Engineer: The target is an HTH LytTR-type domain-containing protein from Paenibacillus.

Target sequence: MNLPLPCINKNKDKVSVFIEEVVLFTVQKNDLLVHTVTEKYILRLQGSLDAFEVIFSPFGFSKLDSGNLVHLAKIKYIDEKLRTAHFDNNLQVNISMPNMHKVKHLPRKTKKTRVDHAI

Starting minibinder: MNEEREREEEYRFIELIIAIIILRRLRRAIRRKRKSVEFDEDEDDPDDDEEERRRRRAKNKERASADEAARIIRRLLRYQEEEYRFEKAA

Folding the sequences together gives this model.
């Protein structure tokens, strides 16, 4: 399912970013940043993150912190010690304590064993 | 017209239907807000229950977010229509 979002890219061109491509949203002062695995954009819609959570929750988005709105199915793993959600392409976001229950069933970090084994 | 054979048109139609369903659910929440606003004006809180004041603030915040979401959905639907026409003109 694809919903086009009105965005601005880094070159200030008006572009559409489809909701299927979005990994997460973050708040930067008065702007909402739209993150894909390749690029970040500025959303050309004004609104609170709470309102966007209502709109995008049917697409699988949920707040993990006061400053983010995250596509839970795109989380690659959770670092429980740091309380961070990690995505492809080294994207990561913080998870507040009250929101940790939302990710309890998601995979946890297992990379430490591979690093030690490479010797 | 061959440029319109892309799967994008089909997905846009499906997404419009989903947006309408979301809007209908949000209208239910907006209707609850209008009823609660009238109630809240008649119902002045005593100063003794901070916990109840928190629950009322959370309830009011949720309703305000639903109202705002409904306005944003209208703009998204308009944008989707404009995006479709703009792409075909270009």
């Amino acid at each position: 399912m694809n919903l086009p979002l009105p965005c601005i890219n880094k070159n200030k061109d008006k572009v559409s970013v489809f909701i299927e491509e979005v990994v997460l949203f973050t708040v930067q002062k008065n702007d909402l940043l739209v993150h894909t695995v390749t690029e970040k954009y500025i959303l050309r819609l004004q609104g609170s993150l709470d309102a966007f959570e209502v709109i995008f929750s049917p697409f699988g988005f949920s707040k993990l912190d006061s400053g983010n709105l995250v596509h839970l199915a795109k989380i690659k793993y959770i670092d429980e010690k740091l309380r961070t959600a990690h995505f492809d392409n080294n994207l990561q976001v913080n998870i507040s304590m009250p929101n940790m229950h939302k990710v309890k069933h998601l995979p946890r970090k297992t990379k430490k064993t591979r690093v030690d084994h490479a010797i | 017209m061959n440029e319109e054979r892309e799967r994008e048109e089909e997905y846009r139609f499906i997404e419009l239907i989903i947006a309408i369903i979301i809007l209908r659910r949000l209208r239910r929440a907006i209707r609850r807000k209008r009823k609660s606003v009238e109630f809240d004006e008649d119902e002045d809180d005593p100063d003794d229950d901070e916990e109840e004041r928190r629950r009322r603030r959370a309830k009011n915040k949720e309703r305000a977010s639903a109202d705002e979401a409904a306005r944003i959905i209208r703009r998204l639907l308009r944008y989707q229509e404009e995006e479709y026409r703009f792409e075909k003109a270009a």

Analyst: All structures here are computed rather than measured, as is every verdict on whether a change helps binding, harms it or leaves it alone.

Engineer: The first step changes Leu76 to Ser, in the binder's second helix. What happens?

Analyst: The variant is predicted to bind worse. Leu76 rests against the target's Leu45 and Phe56, and with serine the model finds no reliable placement for the binder. A small polar side chain probably cannot cover that hydrophobic patch. The starting design remains the baseline.

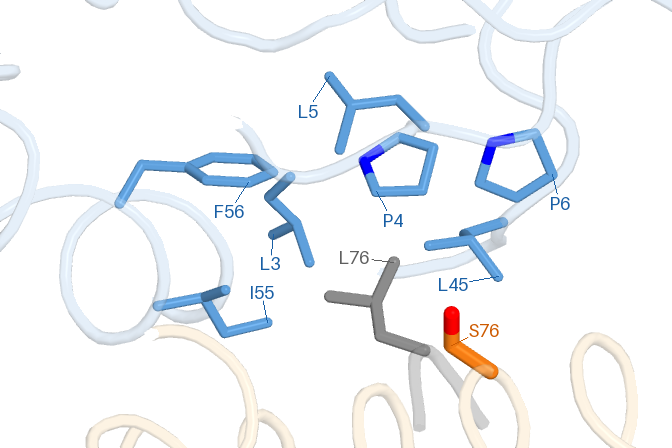
Leu76 to Ser near the target's Leu45, Ile55 and Phe56, with the old side chain gray, the new one orange and target residues blue. Here and below, any dashes link polar atoms that lie close in one sampled model; the text goes by what most predictions agree on, which may be fewer bonds.

Engineer: What about Glu15 to Ser, in the first helix?

Analyst: Predicted binding is about the same. Glu15 touches the target's Met1 and Leu3 and hydrogen-bonds to the Leu3 backbone. Serine keeps none of this, so those contacts seem dispensable. The baseline stays.

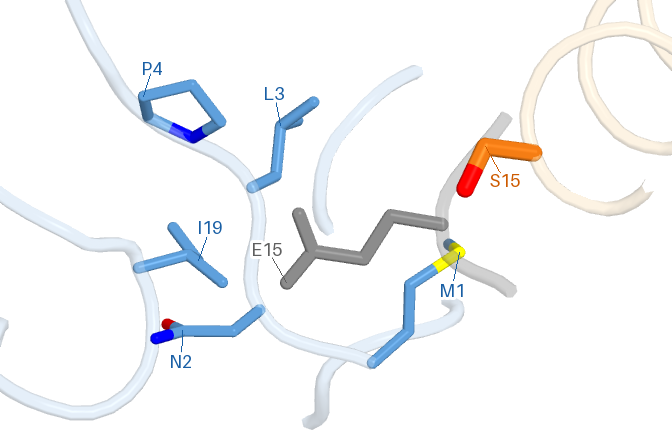
Glu15 to Ser, with the target's Met1, Asn2, Leu3 and Pro4.

Engineer: And Arg75 to Val, in the second helix?

Analyst: It performs on a par in silico and is not kept. Valine lies against the target's Leu45 as arginine does, suggesting that this contact needs no charge. The binder's Arg71 also picks up a hydrogen bond to the backbone of the target's Gln46.

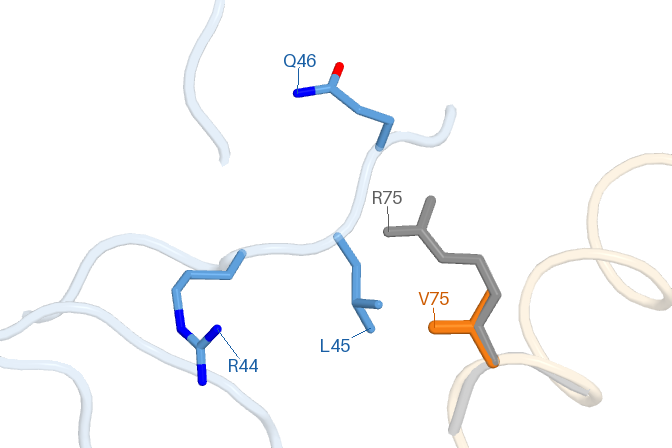
Arg75 to Val beside the target's Arg44, Leu45 and Gln46.

Engineer: How does Ile14 to Lys fare?

Analyst: The modelled interface is no better or worse, so the baseline holds. This first-helix isoleucine only grazes the target's Met1, and lysine makes no lasting contact. There is apparently little to lose here.

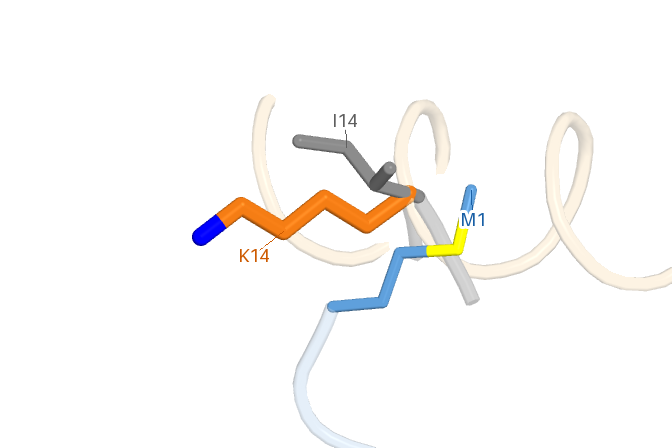
Ile14 to Lys near the target's Met1.

Engineer: Suppose we change Glu15 to Tyr.

Analyst: By the model, it is about as likely to bind, and Glu15 stays. Tyrosine gives up the contacts with the target's Met1 and Leu3. Elsewhere, the binder's Tyr11 reaches the target's Pro4 and Phe18, and Ile14 reaches Leu3, while Arg75 leaves Leu45 and Tyr79 leaves Pro4. The gains and losses may cancel.

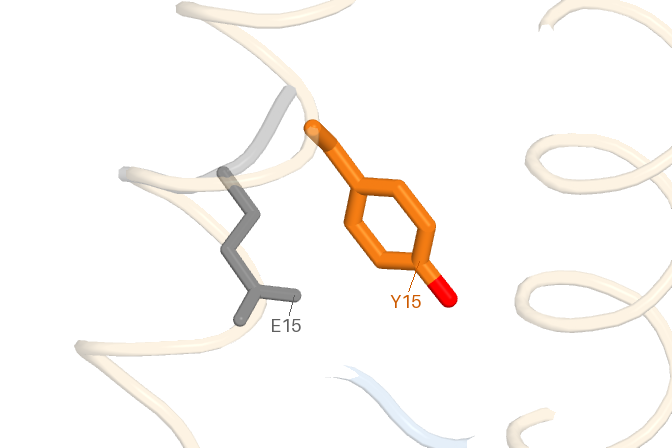
Glu15 to Tyr, with the old binder overlaid on the new pose and no target residue close enough to draw.

Engineer: What does Ala69 to Leu do in the second helix?

Analyst: It leaves predicted binding much as it is. Both side chains sit against Ala51, Val54 and Ile55 on a target helix. The binder shifts, perhaps to fit the extra bulk, and its Tyr79 now leans on the target's Ser16. The baseline keeps alanine.

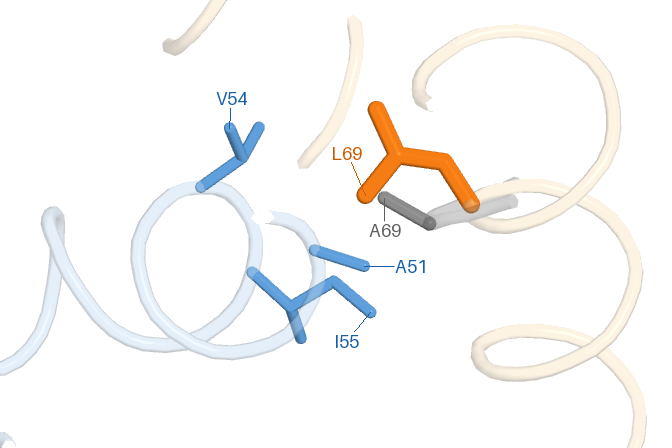
Ala69 to Leu facing the target's Ala51, Val54 and Ile55.

Engineer: Next is Ile18 to Leu, in the first helix.

Analyst: The two designs are comparable in silico, so nothing carries forward. Isoleucine touches the target's Met1 and leucine does not, which suggests that this contact contributes little.

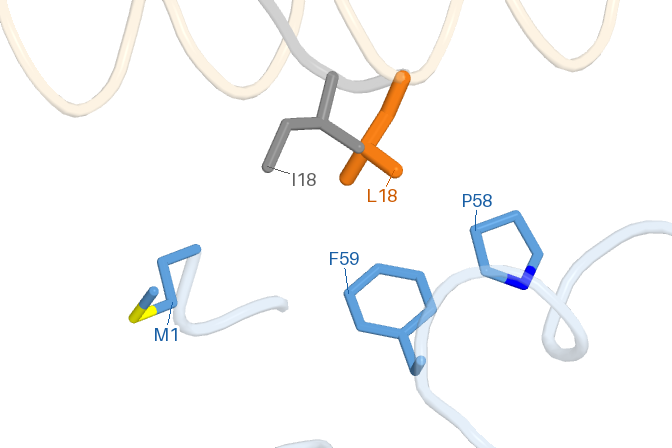
Ile18 to Leu, with the target's Met1, Pro58 and Phe59.

Engineer: What comes of Ala66 to Met, in the second helix?

Analyst: The modelled interface improves greatly, and this becomes the baseline. Neither side chain has a stable contact with the target, but the binder repositions. Its first helix brings Ile22 onto the target's Met1, Leu23 onto Leu3 and Leu26 onto Ile55. In exchange, Arg75 lets go of the target's Leu45, and Tyr79 of Pro4 and Leu5. Methionine may act indirectly, altering how the binder's helices sit so that more hydrophobic surface meets the target.

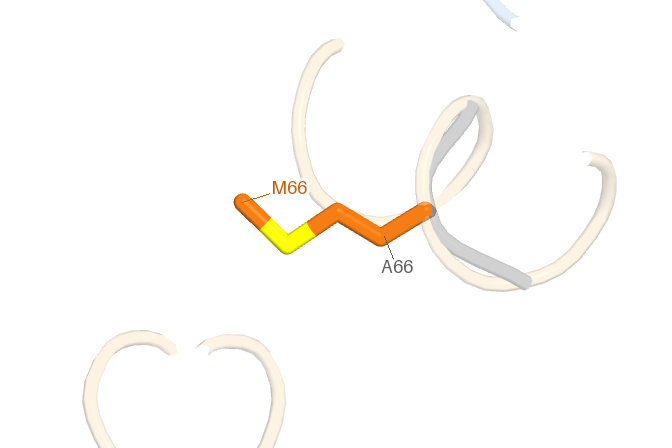
Ala66 to Met, with no target residue near enough to show.

Engineer: And Arg5 to Ile, near the start of the first helix?

Analyst: Predicted binding hardly moves, and the baseline is unchanged. Neither residue engages the target, so the lost charge probably matters little.

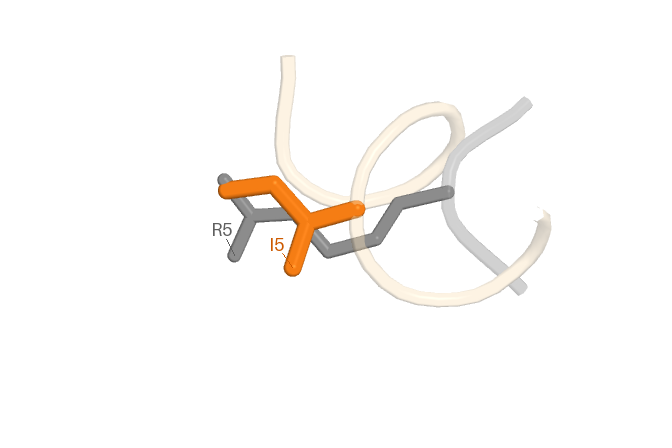
Arg5 to Ile, with no target residue within drawing range.

Engineer: How about Lys59 to Leu, in the second helix?

Analyst: The variant is predicted to bind far more weakly and is dropped. Neither residue holds on to the target, yet the binder's Leu23, Leu26 and Ile30 lose the target's Leu3, Ile55 and Val54, respectively. Ile72 gains Leu45 and Leu76 gains Leu3, apparently without making up for it. The contacts do not explain why position 59 has this reach.

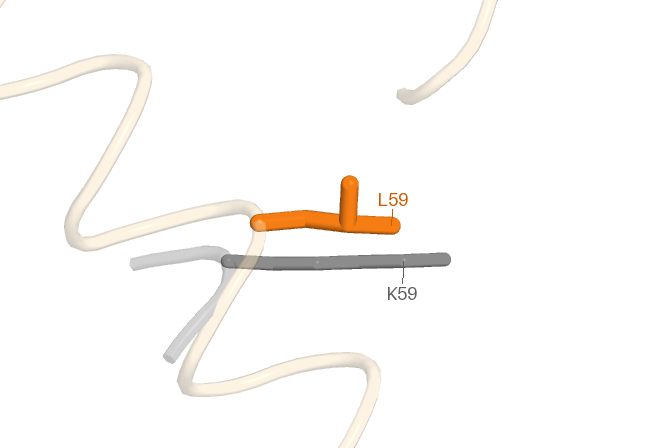
Lys59 to Leu, with no target residue close enough to appear.

Engineer: The next step combines Leu23 to Ile, Leu26 to Ile, Lys61 to Arg and Ile72 to Lys. What is the result?

Analyst: It badly underperforms in silico, with no dependable pose, so the baseline stands. In the baseline, Leu23 and Leu26 meet the target's Leu3 and Ile55, Lys61 forms a salt bridge with Asp50, and Ile72 nestles against Phe52 and Ile55. Putting lysine's charge on that hydrophobic surface is plausibly costly, but this step cannot single out any one change.

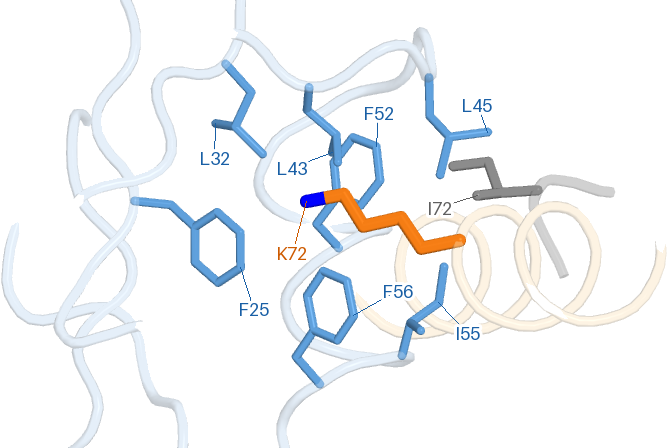
Ile72 to Lys, with the variant overlaid on the earlier pose, near the target's Leu45, Phe52, Ile55 and Phe56.

Engineer: What about Ala19 to Ser, Glu68 to Lys, Ala69 to Leu and Ile73 to Val together?

Analyst: Overall, predicted binding is similar, and none is adopted. Lys68 gives up glutamate's hydrogen bonds to the target's Ser48 and its contacts with Gly47 and Ala51. Where Ala19 only brushes the target's Leu3 and Pro4, serine hydrogen-bonds to the Asn2 backbone and touches Leu3 and Phe59. Leu69 and Val73 keep their positions' hydrophobic partners.

The binder also shifts: its Glu15 reaches the target's Asn2 and Ile22 reaches Pro58 and Phe59, while Ile30 leaves Val54, and Lys61 and Ser65 leave Asp50. The new contacts may offset the lost ones.

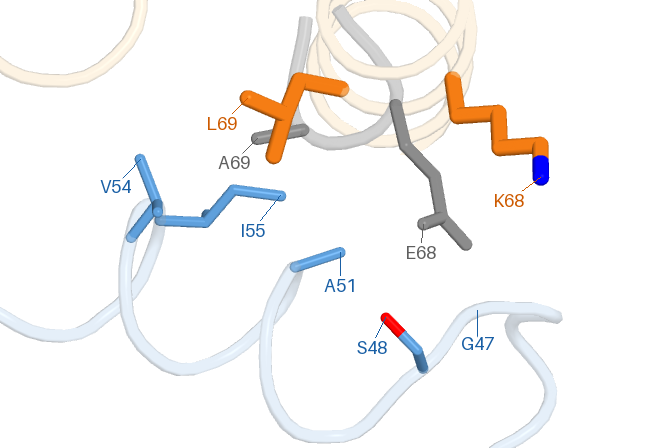
Ala69 to Leu and Glu68 to Lys, with the target's Gly47, Ser48, Ala51, Val54 and Ile55.

Engineer: And Leu26 to Ile on its own?

Analyst: That is much less likely to bind, by the model, so leucine stays. Isoleucine loses the target's Ile55 and the pose moves, with the binder's Ile22, Leu23 and Ile30 coming off Met1, Leu3 and Val54, although Leu76 gains Leu3. Isoleucine branches closer to the backbone than leucine, so shape seems to matter as well as hydrophobicity. This change could also account for the earlier combination that included it.

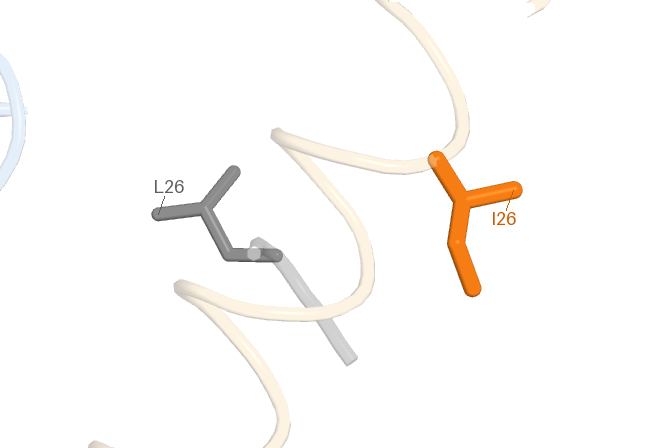
Leu26 to Ile, with the old binder overlaid on the new pose and no target residue near enough to draw.

Engineer: What follows from Glu9 to Leu, Tyr11 to Leu, Lys61 to Arg and Tyr79 to Leu?

Analyst: This set outperforms the baseline in silico and replaces it. First-helix positions 9 and 11 have no persistent target contact before or after. Arg61 lacks lysine's salt bridge to the target's Asp50, and Leu79 rests on Pro6 as tyrosine does. The binder's Leu26 moves from the target's Ile55 to Pro58 and Phe59, while Glu68 leaves Gly47. That new hydrophobic seat may help, but no single change can take the credit.

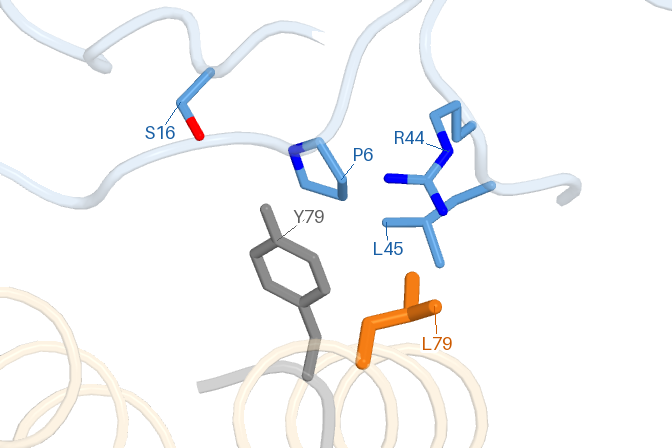
Tyr79 to Leu, with the target's Pro6, Ser16, Arg44 and Leu45.

Engineer: How does Ser65 to Ala do, in the second helix?

Analyst: The modelled interface holds level, and the baseline keeps serine. Both small side chains sit against the target's Asp50, so the hydroxyl appears unnecessary.

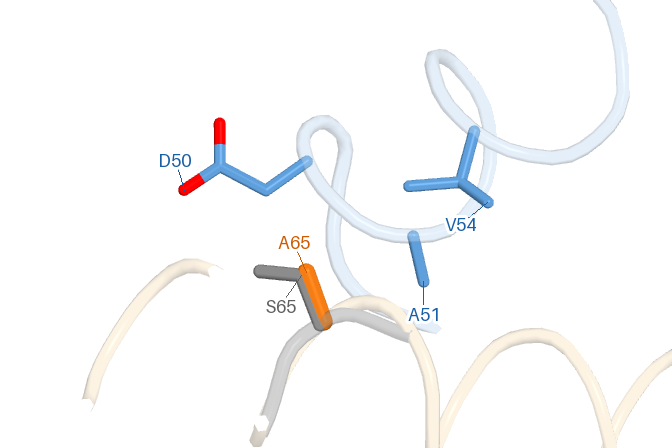
Ser65 to Ala beside the target's Asp50, Ala51 and Val54.

Engineer: And Ser65 to Leu?

Analyst: It is predicted to bind much worse and is set aside. Leucine touches the target's Ala51 and Val54 as well as Asp50, and the binder's Met66 reaches Val54. But the pose shifts, and the binder's Ala19, Ile22 and Leu23 lose the target's Pro4, Met1 and Leu3. The extra bulk probably levers the first helix away.

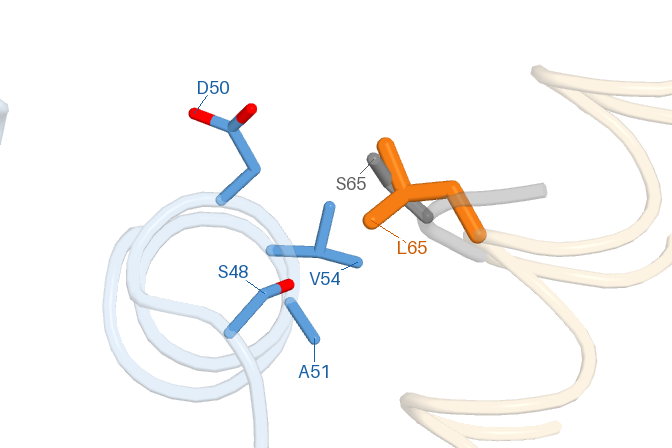
Ser65 to Leu, with the target's Ser48, Asp50, Ala51 and Val54.

Engineer: What happens with Ser65 to Tyr, Glu68 to Leu, Ile72 to Phe and Arg75 to Ser?

Analyst: The modelled interface deteriorates sharply, leaving no credible pose, and the baseline is retained. Leucine cannot make Glu68's hydrogen bonds to the target's Ser48, and serine may be too short to replace Arg75's bond to the Gln46 backbone. Tyr65 and Phe72 put large rings where the smaller residues meet the target's Asp50, Phe52 and Ile55. Crowding at 65 would fit the leucine result, though these effects cannot be separated.

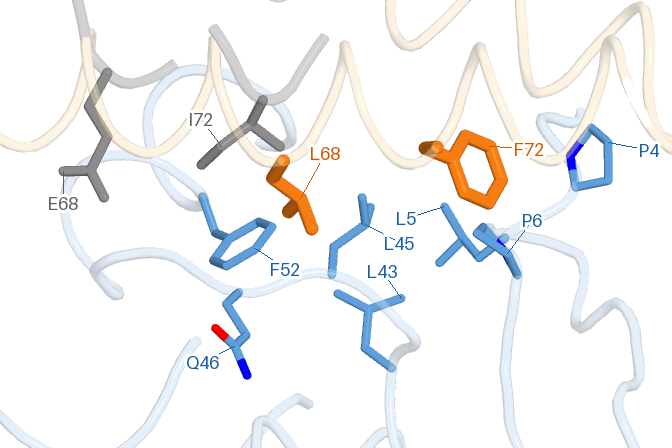
Ile72 to Phe and Glu68 to Leu, with the variant overlaid on the earlier pose, near the target's Leu45, Gln46 and Phe52.

Engineer: What about Ala19 to Leu, in the first helix?

Analyst: Binding is predicted to be weaker, so alanine stays. Leucine keeps the target's Pro4 and adds Leu3, but the binder's Leu26 loses Pro58 and Phe59, and Gln80 loses its hydrogen bond to the Pro4 backbone. Since serine is tolerated here in a combination, size is the likely problem.

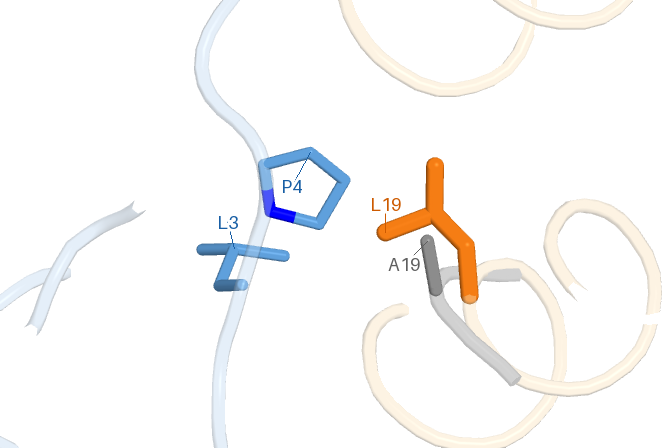
Ala19 to Leu next to the target's Leu3 and Pro4.

Engineer: Which design comes out best overall?

Analyst: The one carrying Ala66 to Met along with Glu9 to Leu, Tyr11 to Leu, Lys61 to Arg and Tyr79 to Leu. It is predicted to bind far better than the starting design, with a confidently modelled interface.

Final sequence: MNEERERELELRFIELIIAIIILRRLRRAIRRKRKSVEFDEDEDDPDDDEEERRRRRAKNRERASMDEAARIIRRLLRLQEEEYRFEKAA

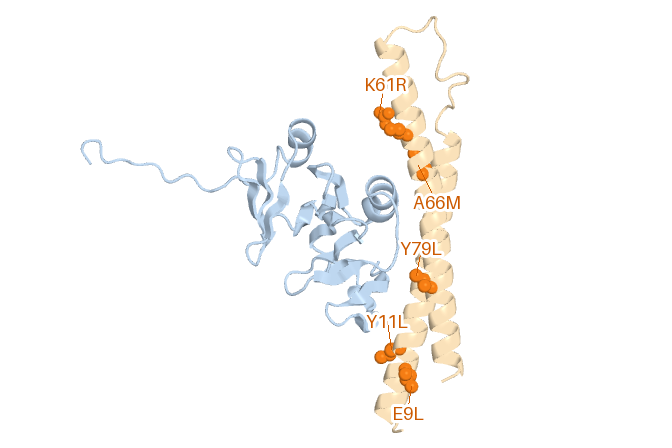
The final complex, with the target pale blue, the binder pale orange and side chains that differ from the start as orange spheres.

Engineer: So what does this target want from a binder?

Analyst: The predictions favor hydrophobic contact from both binder helices. On the second, Ala69, Ile72 and Ile73 cover the target helix around Ile55, while Leu76 and Leu79 meet the target's Pro6, with Leu76 also on Leu45. On the first, Ile22 and Leu23 hold the target's N-terminal residues, Leu26 sits on Pro58 and Phe59, and Ile30 on Val54. The binder's Glu68, Arg75 and Gln80 add hydrogen bonds to the target's Ser48, Gln46 and Pro4, though variants without Glu68 or Arg75 can hold level.

The predictions also favor small side chains at binder positions 19 and 65, and keeping Met66 and Lys59, which seem to act indirectly. Avoid serine at 76, isoleucine at 26, leucine at 59 and bulk at 19 or 65, since extra local contact can cost packing elsewhere. A charge or large ring at 72 is suspect too, though each appears only alongside other changes.